Interviewer: The target is a CoA-binding protein from Ignavibacterium sp.: MNSKISIDSFLSKKNIAVVEVSSKGKGFGTAVFSHLKKNEFNVFGVNINGGIYENEKLYKSLTLMPEKIDAVVTVVPSVETEKVITEANELRIKDIWMQ

The starting nanobody, numbered sequentially, is: QVQLVESGGGLVQAGGSLRLSCAASGFTSSNAIFGWYRQAPGKEREFVAAIPSTDPKGYYADSVKGRFTISRDNAKNTVYLQMNSLKPEDTAVYYCAVLLFGFSGGLTIEAYWGQGTQVTVSS

Predicted structure:
């Protein structure tokens, strides 16, 4: 199934959360995180266990992040991903991209 | 008209190897991440491996790390999955996927999937 989403034109100023990012450099979410970061987006990684990846702190939840999150990108569904999506809805984050 | 065509699946004995190929066409992008997913009967589709178009570093699921290697041939716009030390648990339909990123004027993400290739590992 093919999908497309567009996140608004001022994304260089928006905070994007990627779910989930591995401190050990594993998973598709980690690849997305690194790619967006290399293209200079403000990106934050979610990992239920916290940790650090490439000198970036990983956060256990969206509310623990140091900035308000404008968009959430998830690539692989999981139980942990569902919890973060529920949190995003409660925070009224409207731009949610799901694989 | 993005197209992804997988090949290389088949039947192999446990401990054996297969190499999957995914020929991609219909886009010119230095901002892509290619991936392999798999789905066994009655199970959810799961991530296997990914590689960005601009970085030789592969990203892997824990279940395949050390046994599978993802690689890319930019000249052929083709992505490979070398699968070694195969186990019956690796039996699945393997799907090639690509995420295409657009950064002009904002962020766009498009996902495209191939039709899949069957890999069967007998004990």
């Amino acid at each position: 199934m093919n999908s497309k989403i567009s996140i608004d034109s001022f994304l260089s100023k928006k905070n994007i959360a990627v779910v989930e990012v591995s401190s050990k450099g594993k998973g598709f979410g980690t690849a997305v995180f690194s790619h967006l970061k290399k293209n200079e987006f403000n990106v934050f990684g979610v990992n239920i266990n916290g940790g650090i990846y490439e000198n970036e702190k990983l956060y256990k939840s969206l509310t623990l992040m140091p900035e308000k999150i404008d968009a959430v990108v998830t690539v692989v569904p999981s139980v942990e991903t569902e919890k973060v999506i529920t949190e995003a809805n409660e925070l009224r984050i409207k731009d949610i991209w799901m694989q | 008209q993005v197209q992804l065509v997988e090949s290389g699946g088949g039947l192999v004995q446990a401990g054996g190897s297969l190499r999957l190929s995914c020929a991609a066409s219909g886009f010119t992008s230095s901002n892509a991440i290619f991936g392999w997913y798999r789905q066994a009967p009655g199970k959810e589709r799961e991530f296997v491996a990914a590689i960005p178009s601009t970085d030789p570093k592969g990203y892997y699921a824990d279940s395949v790390k050390g046994r599978f290697t993802i690689s890319r041939d930019n000249a052929k716009n083709t992505v490979y999955l070398q699968m070694n030390s195969l186990k019956p648990e690796d039996t699945a339909v393997y799907y090639c996927a690509v995420l295409l990123f657009g950064f002009s004027g904002g962020l766009t993400i498009e996902a495209y999937w191939g039709q899949g290739t069957q890999v069967t590992v007998s004990s």

Designer: All structures and binding effects here are computed predictions, not experimental measurements.

Interviewer: The first candidate is L107Y, in the binder's CDR3. What happens?

Designer: It is expected to reduce affinity. L107 packs against the target's L36 and F41 and makes a backbone hydrogen bond with its I7. With tyrosine, no reliable pose emerges, perhaps because the ring is too bulky there. The starting design remains the running best.

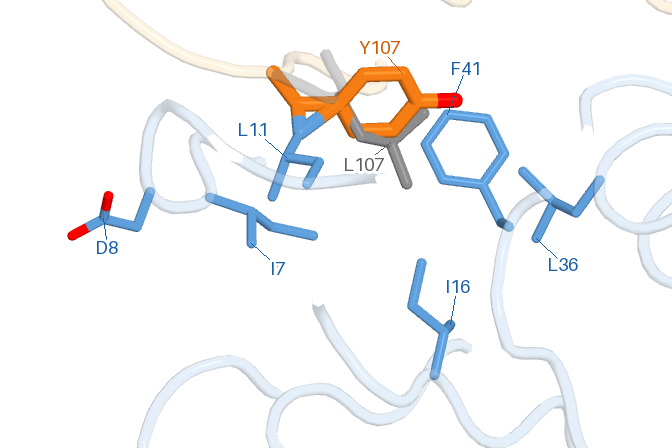
L107Y near target I7, L36 and F41, with the old side chain gray, the new one orange and target residues blue. In every panel, a dashed line is a polar contact in that particular model; the text goes by what most predictions agree on, which may be fewer bonds.

Interviewer: What about Y59T/G106V?

Designer: Predicted affinity is essentially unchanged. In CDR2, threonine gives up the tyrosine's packing on target T30 and A31, while valine in CDR3 only grazes target I7 through F10. Framework contacts gained at target F28 and V76 may offset the losses. Neither edit is kept.

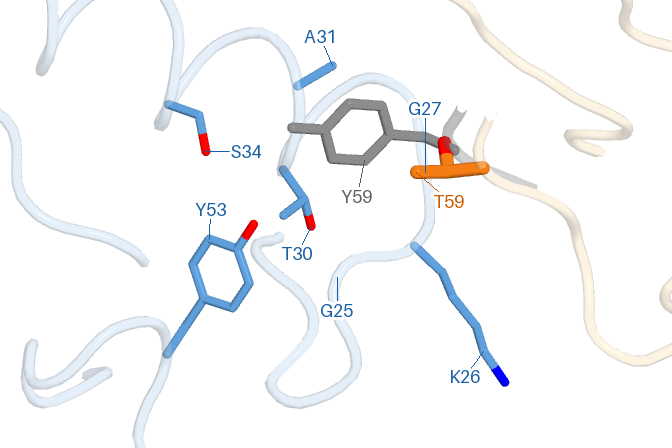
Y59T near target G25, T30 and A31.

Interviewer: And L99M/A111M, both in CDR3?

Designer: The predicted effect is positive. M99 retains leucine's contacts with target F28 and W97 and also reaches V32 and V75. M111 loses alanine's backbone hydrogen bond to target S3, but adds F28 to its W97 contact. Long, flexible side chains probably fill this hydrophobic patch better, though I cannot credit either separately. This becomes the running best.

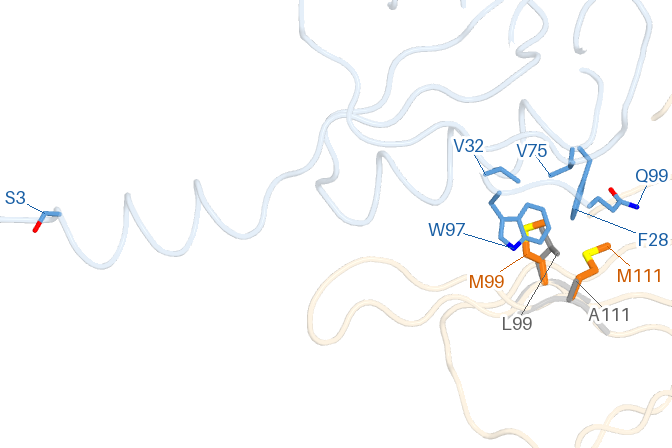
L99M/A111M with target F28, V32, V75 and W97.

Interviewer: Building on that, what does F103S/I109L do?

Designer: It is expected to reduce affinity sharply. In CDR3, F103 lies against target L36, N39 and F41, whereas serine makes no lasting contact. L109 preserves isoleucine's packing on target V73 and W97 and the backbone hydrogen bond to W97. That points toward the missing ring, without isolating it. Both edits are dropped.

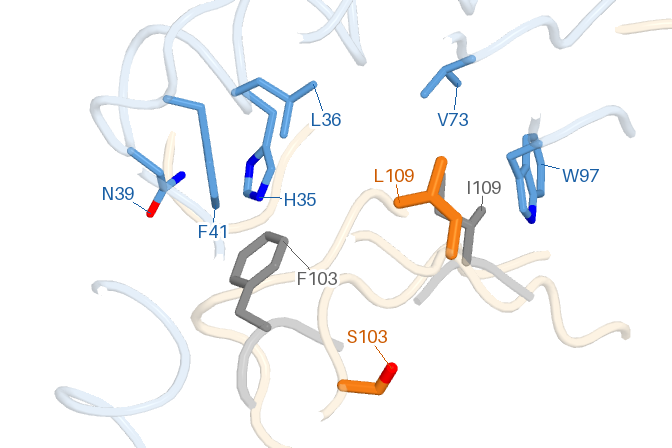
F103S/I109L with target L36, N39, F41, V73 and W97.

Interviewer: How does L107I/I109F fare?

Designer: The predicted effect is strongly negative. I107 touches target I16 instead of L36 and F41. F109 still meets target V73 and W97 but loses the hydrogen bond, and the binder's M111 also loses W97. These residues remain hydrophobic, so shape may be the problem. The running best stands.

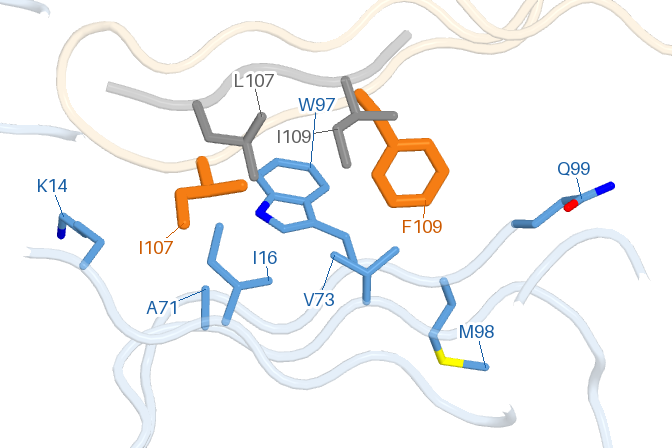
L107I/I109F near target I16, V73 and W97.

Interviewer: What about I33F/D55Q, in CDR1 and CDR2?

Designer: I expect this pair to reduce affinity. I33 sits against target F28, A31, V32 and H35, and phenylalanine misses V32. Neutral glutamine cannot maintain D55's salt bridge to target K38, and the binder's K57 loses its links to target Y53 and E54. Either edit could be responsible, and neither stays.

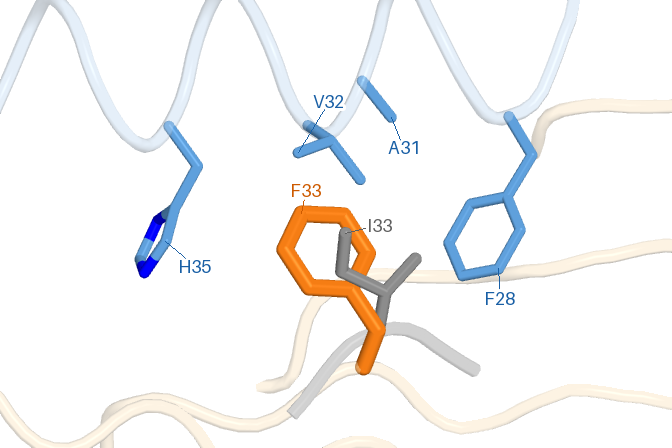
I33F with target F28, A31, V32 and H35.

Interviewer: And Y59D alone?

Designer: A large negative effect is predicted. In the running best, Y59 packs on target T30 and A31 and hydrogen-bonds to S34. Aspartate merely brushes target G25, and the binder's K57 again loses its partners. A short, charged group seems a poor substitute on this helix face, so tyrosine stays.

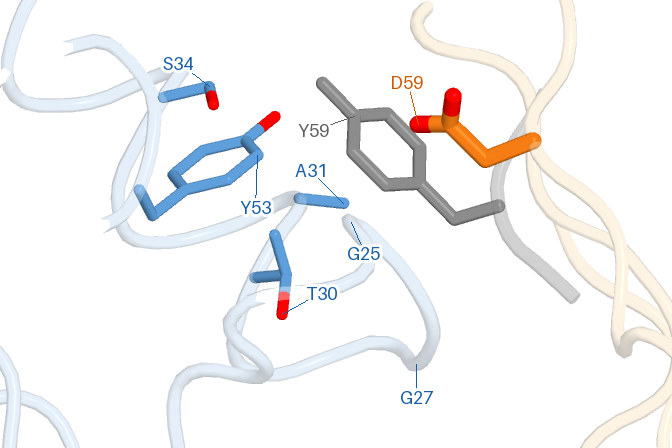
Y59D near target G25, T30, A31 and S34.

Interviewer: What comes of F101Y/L107M?

Designer: The pair is expected to reduce affinity greatly, and is discarded. F101, in CDR3, normally rests on target V32, H35 and L36, with L107 also covering L36. The candidate has no dependable pose. Burying tyrosine's hydroxyl could be costly, but this pair cannot establish that.

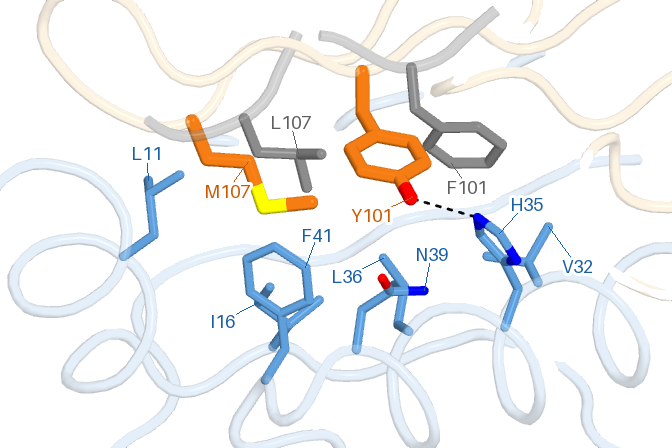
F101Y/L107M with target V32, H35, L36 and F41.

Interviewer: What does I33Q do?

Designer: Its predicted effect is strongly negative, again without a trustworthy pose. Isoleucine faces the largely nonpolar surface of target F28, A31 and V32, where a polar amide would probably lack hydrogen-bond partners. I33 is retained.

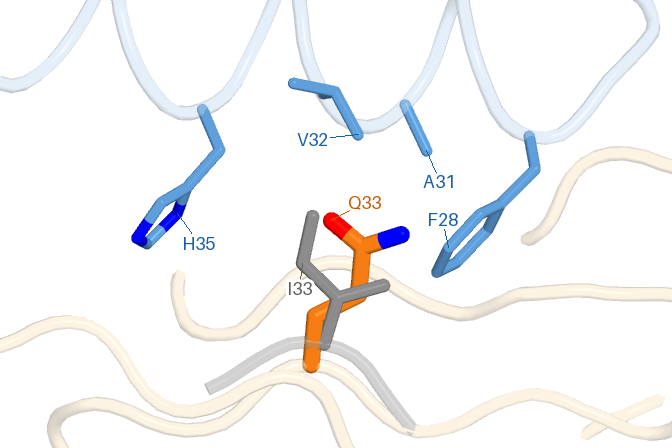
I33Q, laid onto the earlier design's pose, with target F28, A31, V32 and H35.

Interviewer: How about Y59H/F101V?

Designer: Together they are expected to reduce affinity substantially. Histidine keeps the packing on target T30 and A31, but hydrogen-bonds to the G25 backbone instead of S34. Valine holds only target L36, giving up V32 and H35. The smaller side chain at 101 plausibly leaves a gap, though both edits may matter. Neither is carried forward.

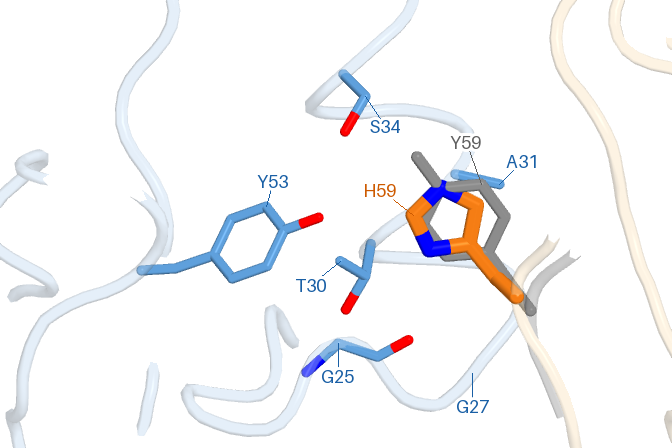
Y59H with target G25, T30, A31 and S34.

Interviewer: And P52E, in CDR2?

Designer: This edit is expected to enhance affinity. Proline hardly reaches target H35. Glutamate packs against it, hydrogen-bonds to S34 and H35, and forms a salt bridge with K38. The binder's N31 also engages H35. A carboxylate appears well matched to this polar, positively charged stretch of helix. P52E joins the running best.

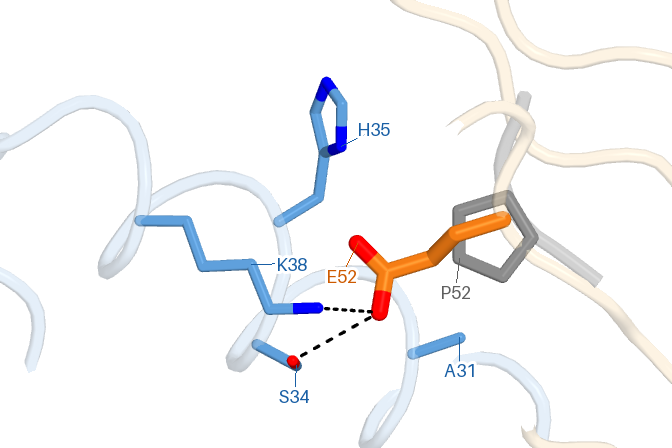
P52E with target S34, H35 and K38.

Interviewer: From there, what about Y59S/E110Q?

Designer: The predicted effect is markedly negative. Serine abandons target T30 and A31. In CDR3, glutamine still touches target K4 but loses glutamate's salt bridge. The binder's N31, E52 and D55 also lose polar links to the helix. The cost cannot be divided between the edits, and both are set aside.

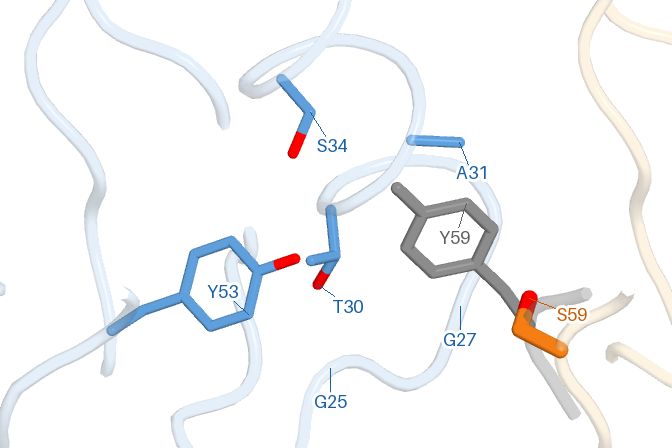
Y59S near target G25, G27, T30 and A31.

Interviewer: What happens with A32Y/L100I, in CDR1 and CDR3?

Designer: Here the predicted effect is positive. Position 32 only skims target H35 before and after, and position 100 has no persistent target contact either way. The contacts do not explain the gain; an influence on loop shape is only a guess. Both edits enter the running best.

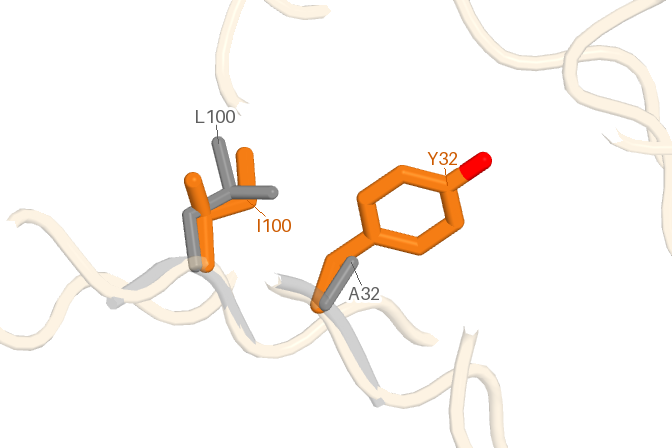
A32Y/L100I, with no target residue close enough to be drawn.

Interviewer: And M111Y?

Designer: That is expected to reduce affinity. In the running best, M111 contacts target F28, V75, W97 and Q99. Tyrosine keeps these except V75, suggesting that a rigid ring follows this surface less closely than a flexible chain. Methionine stays.

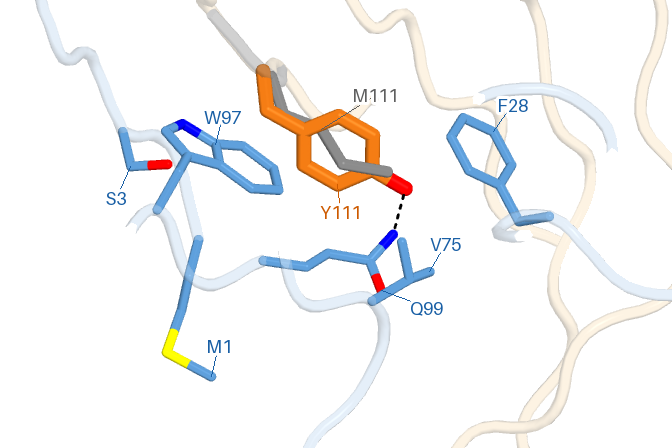
M111Y with target F28, V75, W97 and Q99.

Interviewer: What does L107M do by itself?

Designer: Its predicted effect is neutral, so leucine remains. Methionine preserves the backbone hydrogen bond to target I7 and the packing on I7 and F41. It trades L36 for I16, while the binder's F103 picks up L36. This tolerance suggests F101Y drove the earlier pair's loss, although the surrounding design has since changed.

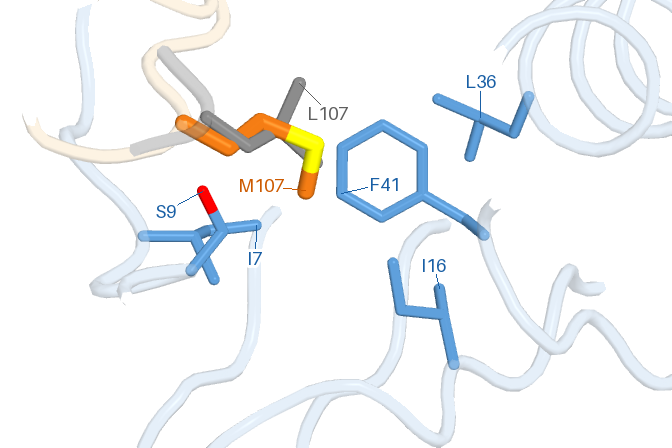
L107M with target I7, I16, L36 and F41.

Interviewer: What about G35E/L107T?

Designer: A steep negative effect is predicted, and no convincing pose forms. G35, in CDR1, lies just within reach of target F28, so glutamate could bring bulk and charge beside that ring. Threonine offers less nonpolar surface than leucine for target I7, L36 and F41. Either could contribute, and neither is adopted.

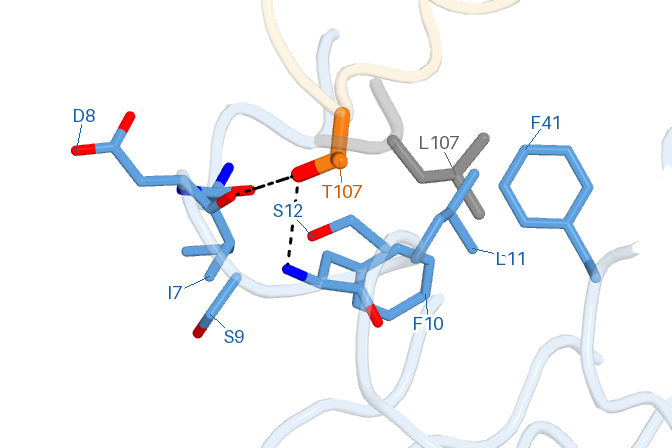
L107T near target I7 and F41.

Interviewer: Which design comes out best overall?

Designer: The one carrying A32Y/P52E/L99M/L100I/A111M, which has a confidently modelled interface and is expected to enhance affinity greatly over the start: QVQLVESGGGLVQAGGSLRLSCAASGFTSSNYIFGWYRQAPGKEREFVAAIESTDPKGYYADSVKGRFTISRDNAKNTVYLQMNSLKPEDTAVYYCAVMIFGFSGGLTIEMYWGQGTQVTVSS

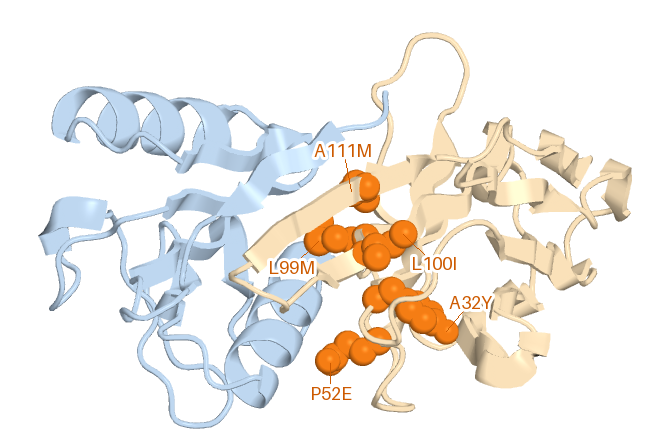
The final complex, with the target pale blue, the binder pale orange and side chains that differ from the start as orange spheres.

Interviewer: So what does this target want from a binder?

Designer: The predictions favor close hydrophobic packing with polar contacts around it. The binder's I33, Y37, F47, M99 and M111 surround target F28, and the methionines join I109 on target W97. F101, F103 and leucine or methionine at 107 cover the patch around target L36 and F41, with backbone hydrogen bonds from 107 and 109 securing CDR3.

Around that core, they favor acidic residues at binder positions 52 and 55 for target K38, at 62 for K26 and at 110 for K4, plus lysine at 57 for target E54. Of these, only E52 is supported by a single edit. Tyrosine is the safest choice at 59, although threonine is tolerated alongside G106V. Y32 and I100 help as a pair, for unclear reasons.

The predictions argue against glutamine at 33, aspartate at 59 and tyrosine at 107 or 111. Less certainly, because the edits come in pairs, they disfavor replacing the phenylalanines at 101 and 103 or putting a beta-branched residue at 107.